# Designing a nanobody against a Roadblock/LC7 protein

The target is a Roadblock/LC7 domain-containing protein from Fluviicoccus.

Target sequence: MAMSRTTMLYIRKALEQCGECPGFHGAVLSTPDGLVLASSGKFDADESAACASGLMVNTAASLGQLAAQGPTEMLIWGADNTLWNVSLLAGDYILLVASAGTAGADRLRRTRQRAGEMLNQALRILV

Starting nanobody, numbered sequentially along the chain: QVQLQESGGGVVGPGGSLRLACAFSGRSIFVMKMAWFRQTPGEERDFVAAIEGVGGEKSYGDFVEGRFTITRDNAKNTVNLQMNFLKPEDTADYYCAARGFHFGGTPQFYWGQGTQVTVSS

This is the structural model for those sequences.
């Protein structure tokens, strides 16, 4: 099924709004098998999507080994003073947003929540 | 190429149980959303159950009322629907459906041919 130009524009706008987060590095919206739907910012979209997929899917599998439900959101502090948020959206899409650690975890999470709400509106139309 | 095949339908008395299976061939169901729908002649398809591809969250149609359980078996590449306390109203063709993703990240849907469940009073 081809995606409408209006839907793609809305998705790109949601990702571009992630750039309002101080220290923004990049964002990628991808599938669980690592296919890029859209991206914003400086990091490599394909590599970032593969990493986001691996984090979300492997963590879900690990929690399943413990009879726990899988994750809906992960916040990761990097030793290089970076912050990463990997979130599960409607339709099993995965949103990765990354910033400098100076943004603060609460700010990055709120940025992701806002973008996720916008993205879910478009993603539910695809489903 | 890629195909879904339902099995396990049949005739059962009220209060009985059946276990439906959906076998996926040509592609792994790993990380795919899987679902069951049902249809009676002259009516639109009703949502029965789904299991999300990531995290495995399950959802059910309101009429299920706790009587059915969807499960995924990645090793056998199957999804199952355990149906308990069956009622005559559950009589329908049951269809397996799957959602994967196509090149470019857009969704791709697959449907099985259906298996008949008959609950006779």
């Amino acid at each position: 099924m081809a995606m409408s130009r209006t839907t793609m524009l809305y998705i790109r706008k949601a990702l571009e709004q992630c750039g309002e987060c101080p220290g923004f590095h990049g964002a990628v919206l991808s599938t669980p098998d690592g296919l890029v739907l859209a991206s914003s910012g400086k990091f490599d979209a394909d590599e970032s999507a593969a990493c986001a997929s691996g984090l979300m899917v492997n963590t879900a599998a690990s929690l399943g080994q413990l009879a726990a439900q899988g994750p809906t959101e992960m916040l990761i502090w990097g030793a290089d003073n970076t912050l990463w948020n990997v979130s599960l959206l409607a339709g099993d899409y995965i949103l990765l947003v990354a910033s400098a650690g100076t943004a603060g975890a609460d700010r990055l999470r709120r940025t992701r929540q806002r973008a996720g709400e916008m993205l879910n509106q478009a993603l539910r139309i695809l489903v | 190429q890629v195909q879904l095949q339902e099995s396990g339908g049949g005739v059962v008395g009220p209060g009985g149980s059946l276990r439906l299976a959906c076998a996926f061939s040509g592609r792994s169901i790993f990380v795919m959303k899987m679902a069951w729908f049902r249809q009676t002649p002259g009516e639109e398809r009703d949502f029965v159950a789904a299991i999300e591809g990531v995290g495995g969250e399950k959802s059910y149609g309101d009429f299920v009322e706790g009587r059915f359980t969807i499960t995924r078996d990645n090793a056998k590449n199957t999804v199952n629907l355990q149906m308990n306390f069956l009622k005559p109203e559950d009589t329908a063709d049951y269809y397996c459906a799957a959602r994967g993703f196509h090149f470019g990240g857009t969704p791709q849907f697959y449907w099985g041919q259906g298996t008949q469940v008959t609950v006779s009073s």

All structures and outcomes here are computer predictions, not laboratory measurements.

## Mutant 1

Q: What do G105A and P107E do in the nanobody's CDR3?

A: They are predicted to impair binding. G105's backbone hydrogen-bonds to target Y93 and P107 rests on target L126, whereas the mutant has no reliable pose. Glutamate probably makes a poor partner for leucine, and alanine may strain the loop.

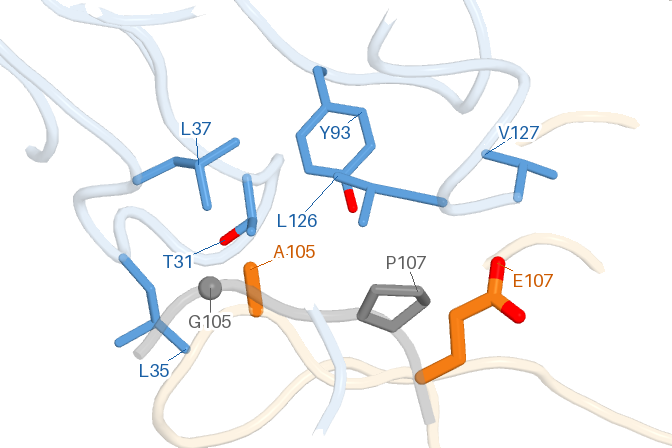
G105A and P107E near target Y93 and L126, with old side chains gray, new ones orange and target residues blue. Only one of the repeated predictions is pictured each time, with dashes for its possible hydrogen bonds; the text counts only contacts that most of the models share.

## Mutant 2

Q: How does the starting design respond to G55D in CDR2 and T106D in CDR3?

A: Predicted binding is weaker. Originally, G55 grazes target A60 and G70, and T106 lies against target M3. Docking becomes uncertain, perhaps because these uncharged neighbors offer aspartate little in return for lost water.

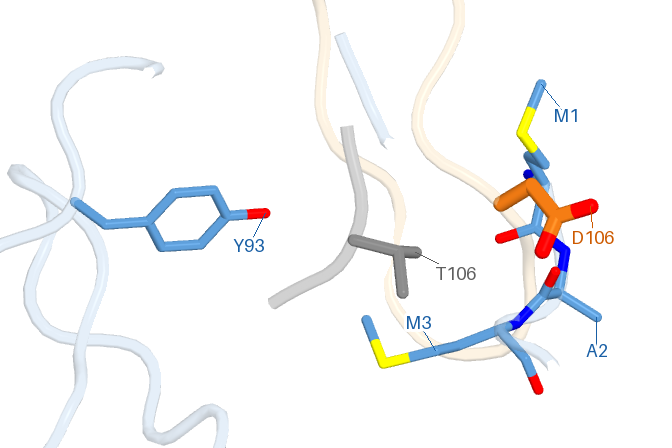
T106D laid onto the earlier pose, beside target M1, M3 and Y93.

## Mutant 3

Q: What follows from F30R in CDR1 with R99Q in CDR3?

A: The mutant underperforms in silico and cannot be placed confidently. It gives up both the ring that covers target V57 and the arginine that forms a salt bridge with target D92 and a hydrogen bond to target G91's backbone. Either loss could matter.

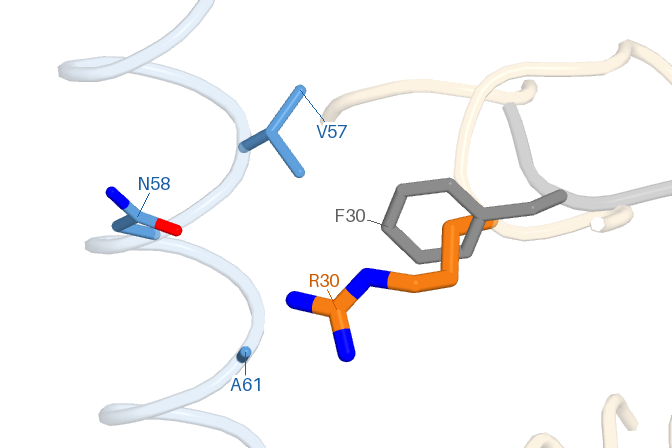
F30R near target V57, N58 and A61.

## Mutant 4

Q: How does E52S in CDR2 fare alongside R99L?

A: The pair is predicted to be harmful, leaving no dependable pose. Serine removes a negative charge near target D92, but leucine cannot replace R99's salt bridge to that aspartate. The loss plausibly outweighs any relief.

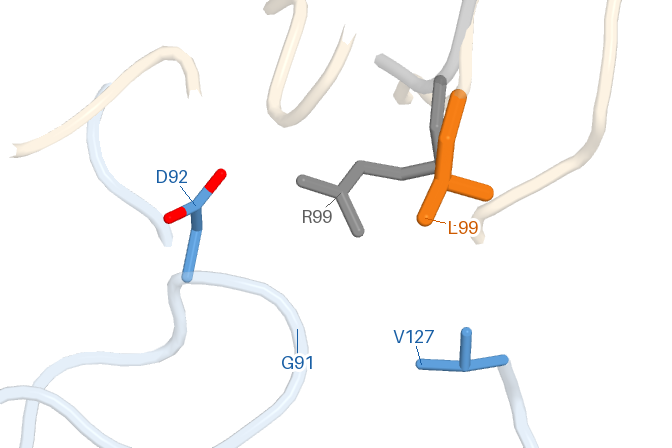
R99L laid onto the earlier pose, near target G91 and D92.

## Mutant 5

Q: What happens with F101K and G105Y in CDR3?

A: Predicted binding weakens. F101 nestles against target T31, P32 and Y93, with G105 also bonding to that tyrosine, but the mutant finds no convincing fit. Lysine probably fills the ring's place poorly, while Y105 may crowd the loop.

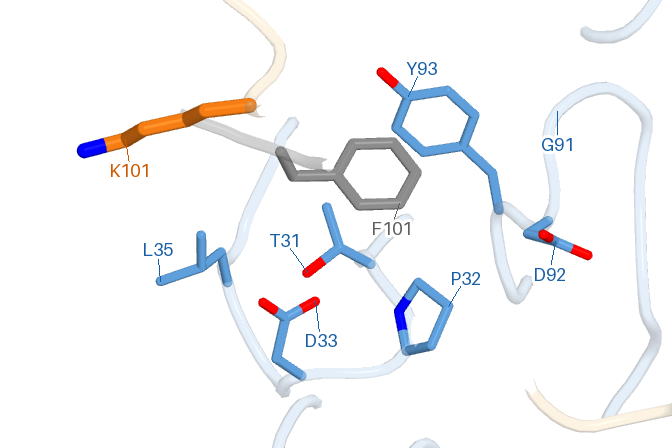
F101K laid onto the earlier pose, among target T31, P32 and Y93.

## Mutant 6

Q: What is the effect of G53D and G55S in CDR2?

A: The mutant underperforms in silico, so the starting design remains the running best. G53's backbone hydrogen-bonds to target D92, and G55 skims target A60 and G70. The new pose is unresolved, possibly because D53 and target D92 repel each other.

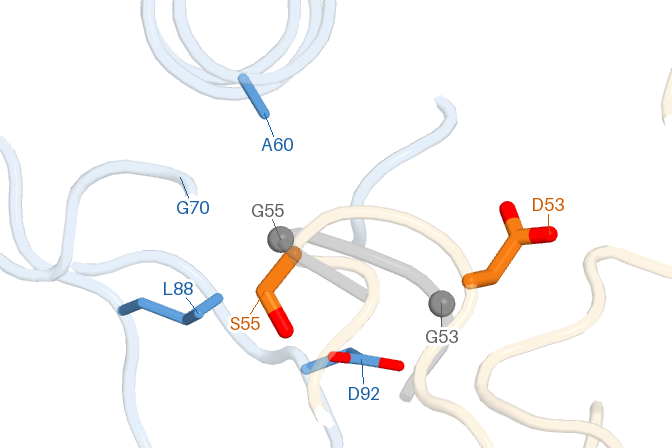
G53D and G55S laid onto the earlier pose, near target A60, G70 and D92.

## Mutant 7

Q: What comes of F103R and G104E in CDR3?

A: They are predicted to improve binding, and both enter the running best. F103 has no consistent partner, while R103 brushes target L35. E104, like the glycine, only grazes target V36 and L37, and nanobody V54 loses its backbone hydrogen bond to target D92. These contacts do not explain the gain.

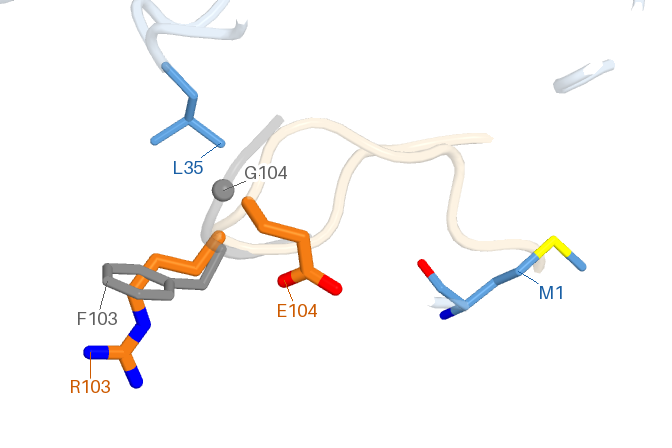
F103R and G104E with target M1 and L35.

## Mutant 8

Q: How does the running best respond to R27E in CDR1 with F101G?

A: Predicted binding is much weaker, with no credible pose. R27E reverses the charge that pairs with target D33, and F101G removes the ring lying on target T31, P32 and Y93. Repulsion and an empty space may both contribute.

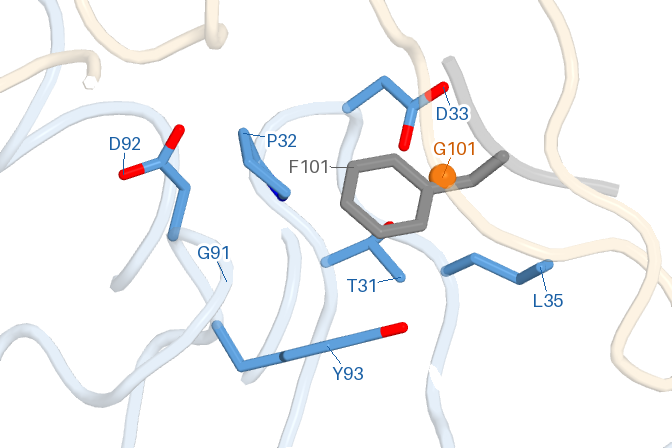
F101G beside target T31, P32 and Y93.

## Mutant 9

Q: What do V31L in CDR1 and P107Y in CDR3 produce?

A: The mutant underperforms badly in silico. V31 fits against target P32, D33 and V57, and P107 against target L126. With the larger side chains, docking is unreliable, suggesting limited room or a need for proline's rigidity.

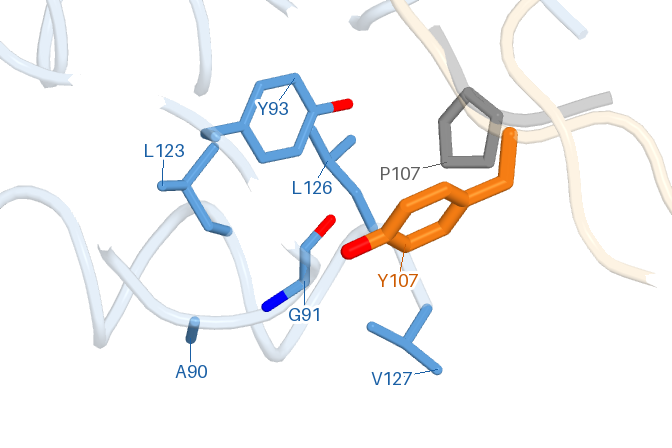
P107Y near target Y93, L123 and L126.

## Mutant 10

Q: How do F30Y in CDR1 and G53S in CDR2 fare?

A: They are predicted to be harmless but no advance, and neither is kept. Y30 extends the ring's contact from target V57 to A60 and A61, and S53 turns a faint touch on target D92 into a hydrogen bond. Nanobody V54 shifts from target D92 to M56, and nanobody G55 bonds to target G70, but nanobody V31 leaves target V57. Gains and losses seem to cancel.

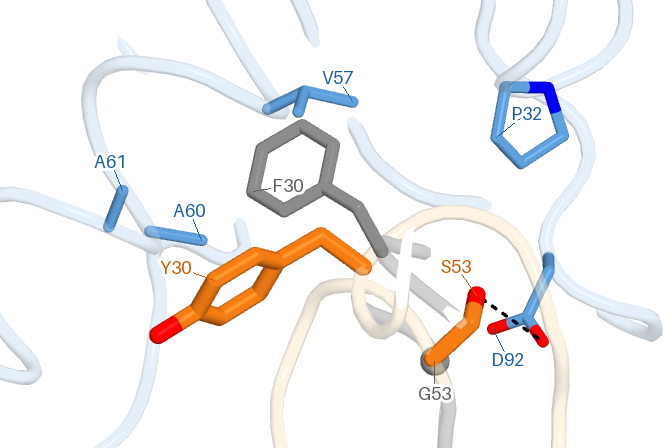
F30Y and G53S near target V57, A60, A61 and D92, with the old binder laid onto the new pose.

## Mutant 11

Q: What results from R99D and P107G in CDR3?

A: The pair is predicted to impair binding severely, and no clear pose emerges. Aspartate puts a like charge where R99 pairs with target D92. Glycine removes the ring resting on target L126 and probably loosens the loop.

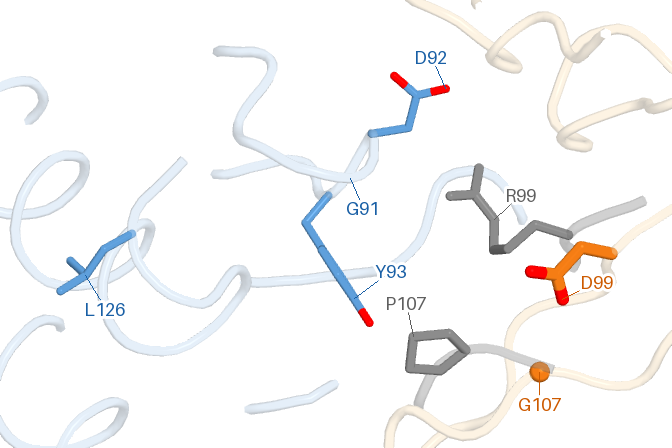
R99D and P107G with target G91, D92, Y93 and L126.

## Mutant 12

Q: What happens with G53A in CDR2 and G105A in CDR3?

A: Predicted binding is far weaker. G53 lightly touches target D92 and G105 hydrogen-bonds to target Y93, but the mutant's placement is uncertain. G105A also appears in mutant 1, hinting that this backbone needs glycine's freedom, although neither mutant isolates it.

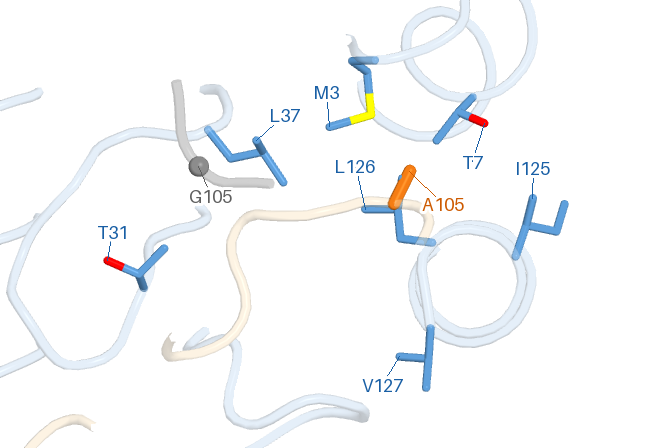
G105A laid onto the earlier pose, near target T31, L37 and L126.

## Mutant 13

Q: How do E52T and G55S play out in CDR2?

A: The mutant outperforms the running best in silico and replaces it. T52 just reaches target D92 without glutamate's like charge. Where G55 only skims the surface, S55 makes a backbone-to-backbone hydrogen bond with target G70.

Nanobody F30 gains target A60 and A61, nanobody V54 trades target D92 for M56, and nanobody V31 loses target V57. Reduced repulsion may let CDR2 settle differently, though the two changes cannot be separated.

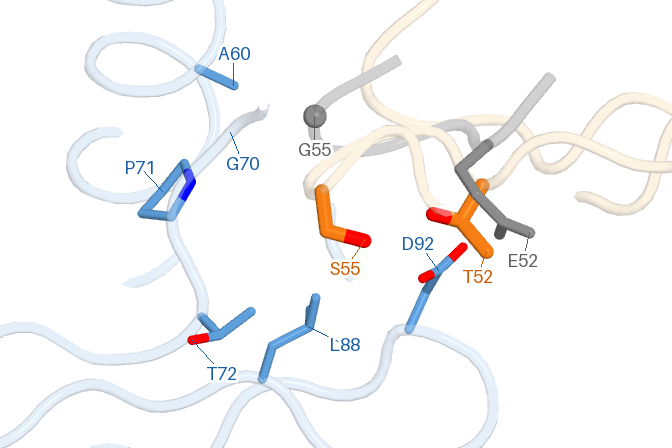
E52T and G55S near target G70, P71 and D92.

## Mutant 14

Q: What is the effect of T52A with F101L?

A: The combination is predicted to be very harmful, yielding no trustworthy pose. T52 has only a glancing contact with target D92, whereas F101 sits against target T31, P32 and Y93. Leucine may be unable to mimic a flat aromatic ring, but T52A could share the blame.

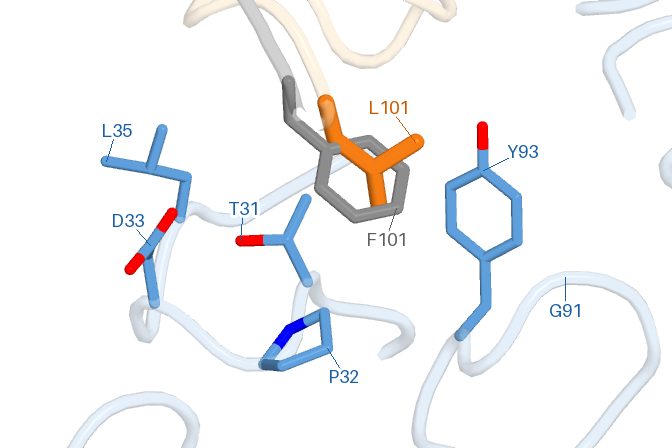
F101L among target T31, P32 and Y93.

## Mutant 15

Q: Where do F101D and R103S in CDR3 lead?

A: Predicted binding drops sharply, and the pose is undetermined. R103 merely brushes target L35, so the likelier cause is replacing F101's ring against target T31, P32 and Y93 with a small, charged group.

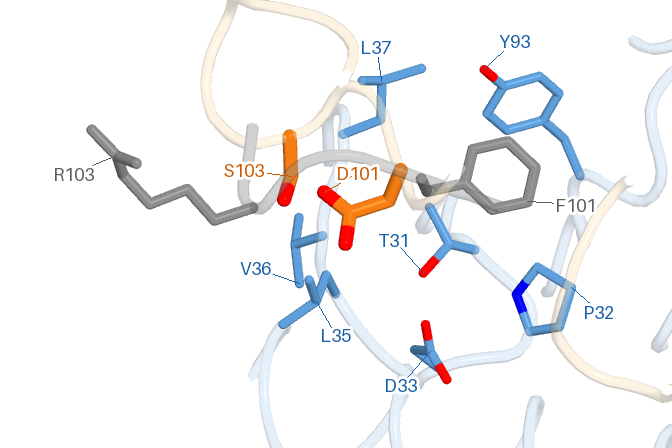
F101D and R103S near target T31, P32, L35 and Y93.

## Mutant 16

Q: How does T52E fare together with R99W?

A: The mutant greatly underperforms in silico, with no convincing placement. T52E restores the like charge near target D92, while R99W removes the salt bridge to it. Earlier designs dock with E52 present, which points toward R99W as the larger problem.

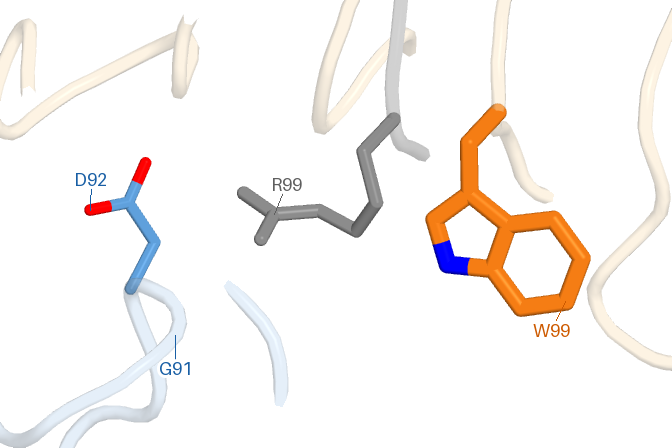
R99W beside target G91 and D92.

## Mutant 17

Q: What do G56A in CDR2 and H102N in CDR3 do?

A: Predicted binding is stronger, and both changes are kept. G56's light touch on target Q69 becomes a backbone hydrogen bond from A56. H102 grazes target M1 and L35, and N102 only the latter. Alanine may steady CDR2 for the new bond, but neither change is tested alone.

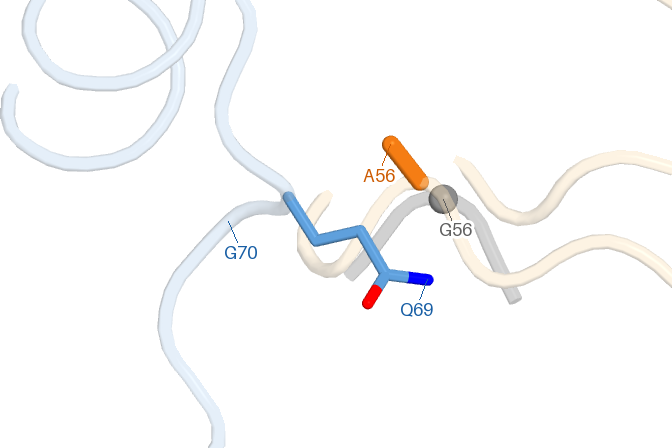
G56A beside target Q69 and G70.

## What the target wants from a binder

Mutant 17 is the overall best, carrying E52T, G55S, G56A, H102N, F103R and G104E. It far outperforms the starting design in silico, and its interface is predicted with moderate confidence.

Final sequence: QVQLQESGGGVVGPGGSLRLACAFSGRSIFVMKMAWFRQTPGEERDFVAAITGVSAEKSYGDFVEGRFTITRDNAKNTVNLQMNFLKPEDTADYYCAARGFNREGTPQFYWGQGTQVTVSS

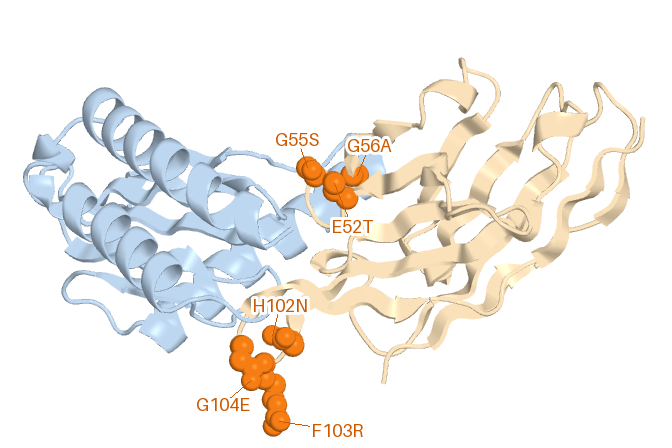
The final complex, with the target pale blue, the nanobody pale orange and side chains that differ from the start as orange spheres.

The predictions favor arginines at nanobody positions 27 and 99, facing target D33 and D92. They also favor aromatic rings: F101 against target T31, P32 and Y93, and phenylalanine or tyrosine at position 30 against the target helix bearing V57, A60 and A61. Compact nanobody residues complete the fit, with V31 on target P32, V54 on target M56, P71 and L88, T106 on target M3, and P107 on target L126.

Small residues appear to suit nanobody positions 55, 56 and 105, whose backbones hydrogen-bond to target G70, Q69 and Y93 respectively. A neutral residue seems preferable at 52, while the lightly engaged positions 102 to 104 accept polar or charged side chains.

Because every mutant pairs two changes, these preferences remain inferences. The predictions argue against adding acidic residues near target D33 or D92, replacing nanobody R99 or F101, and disturbing the nanobody's G105 to P107 stretch.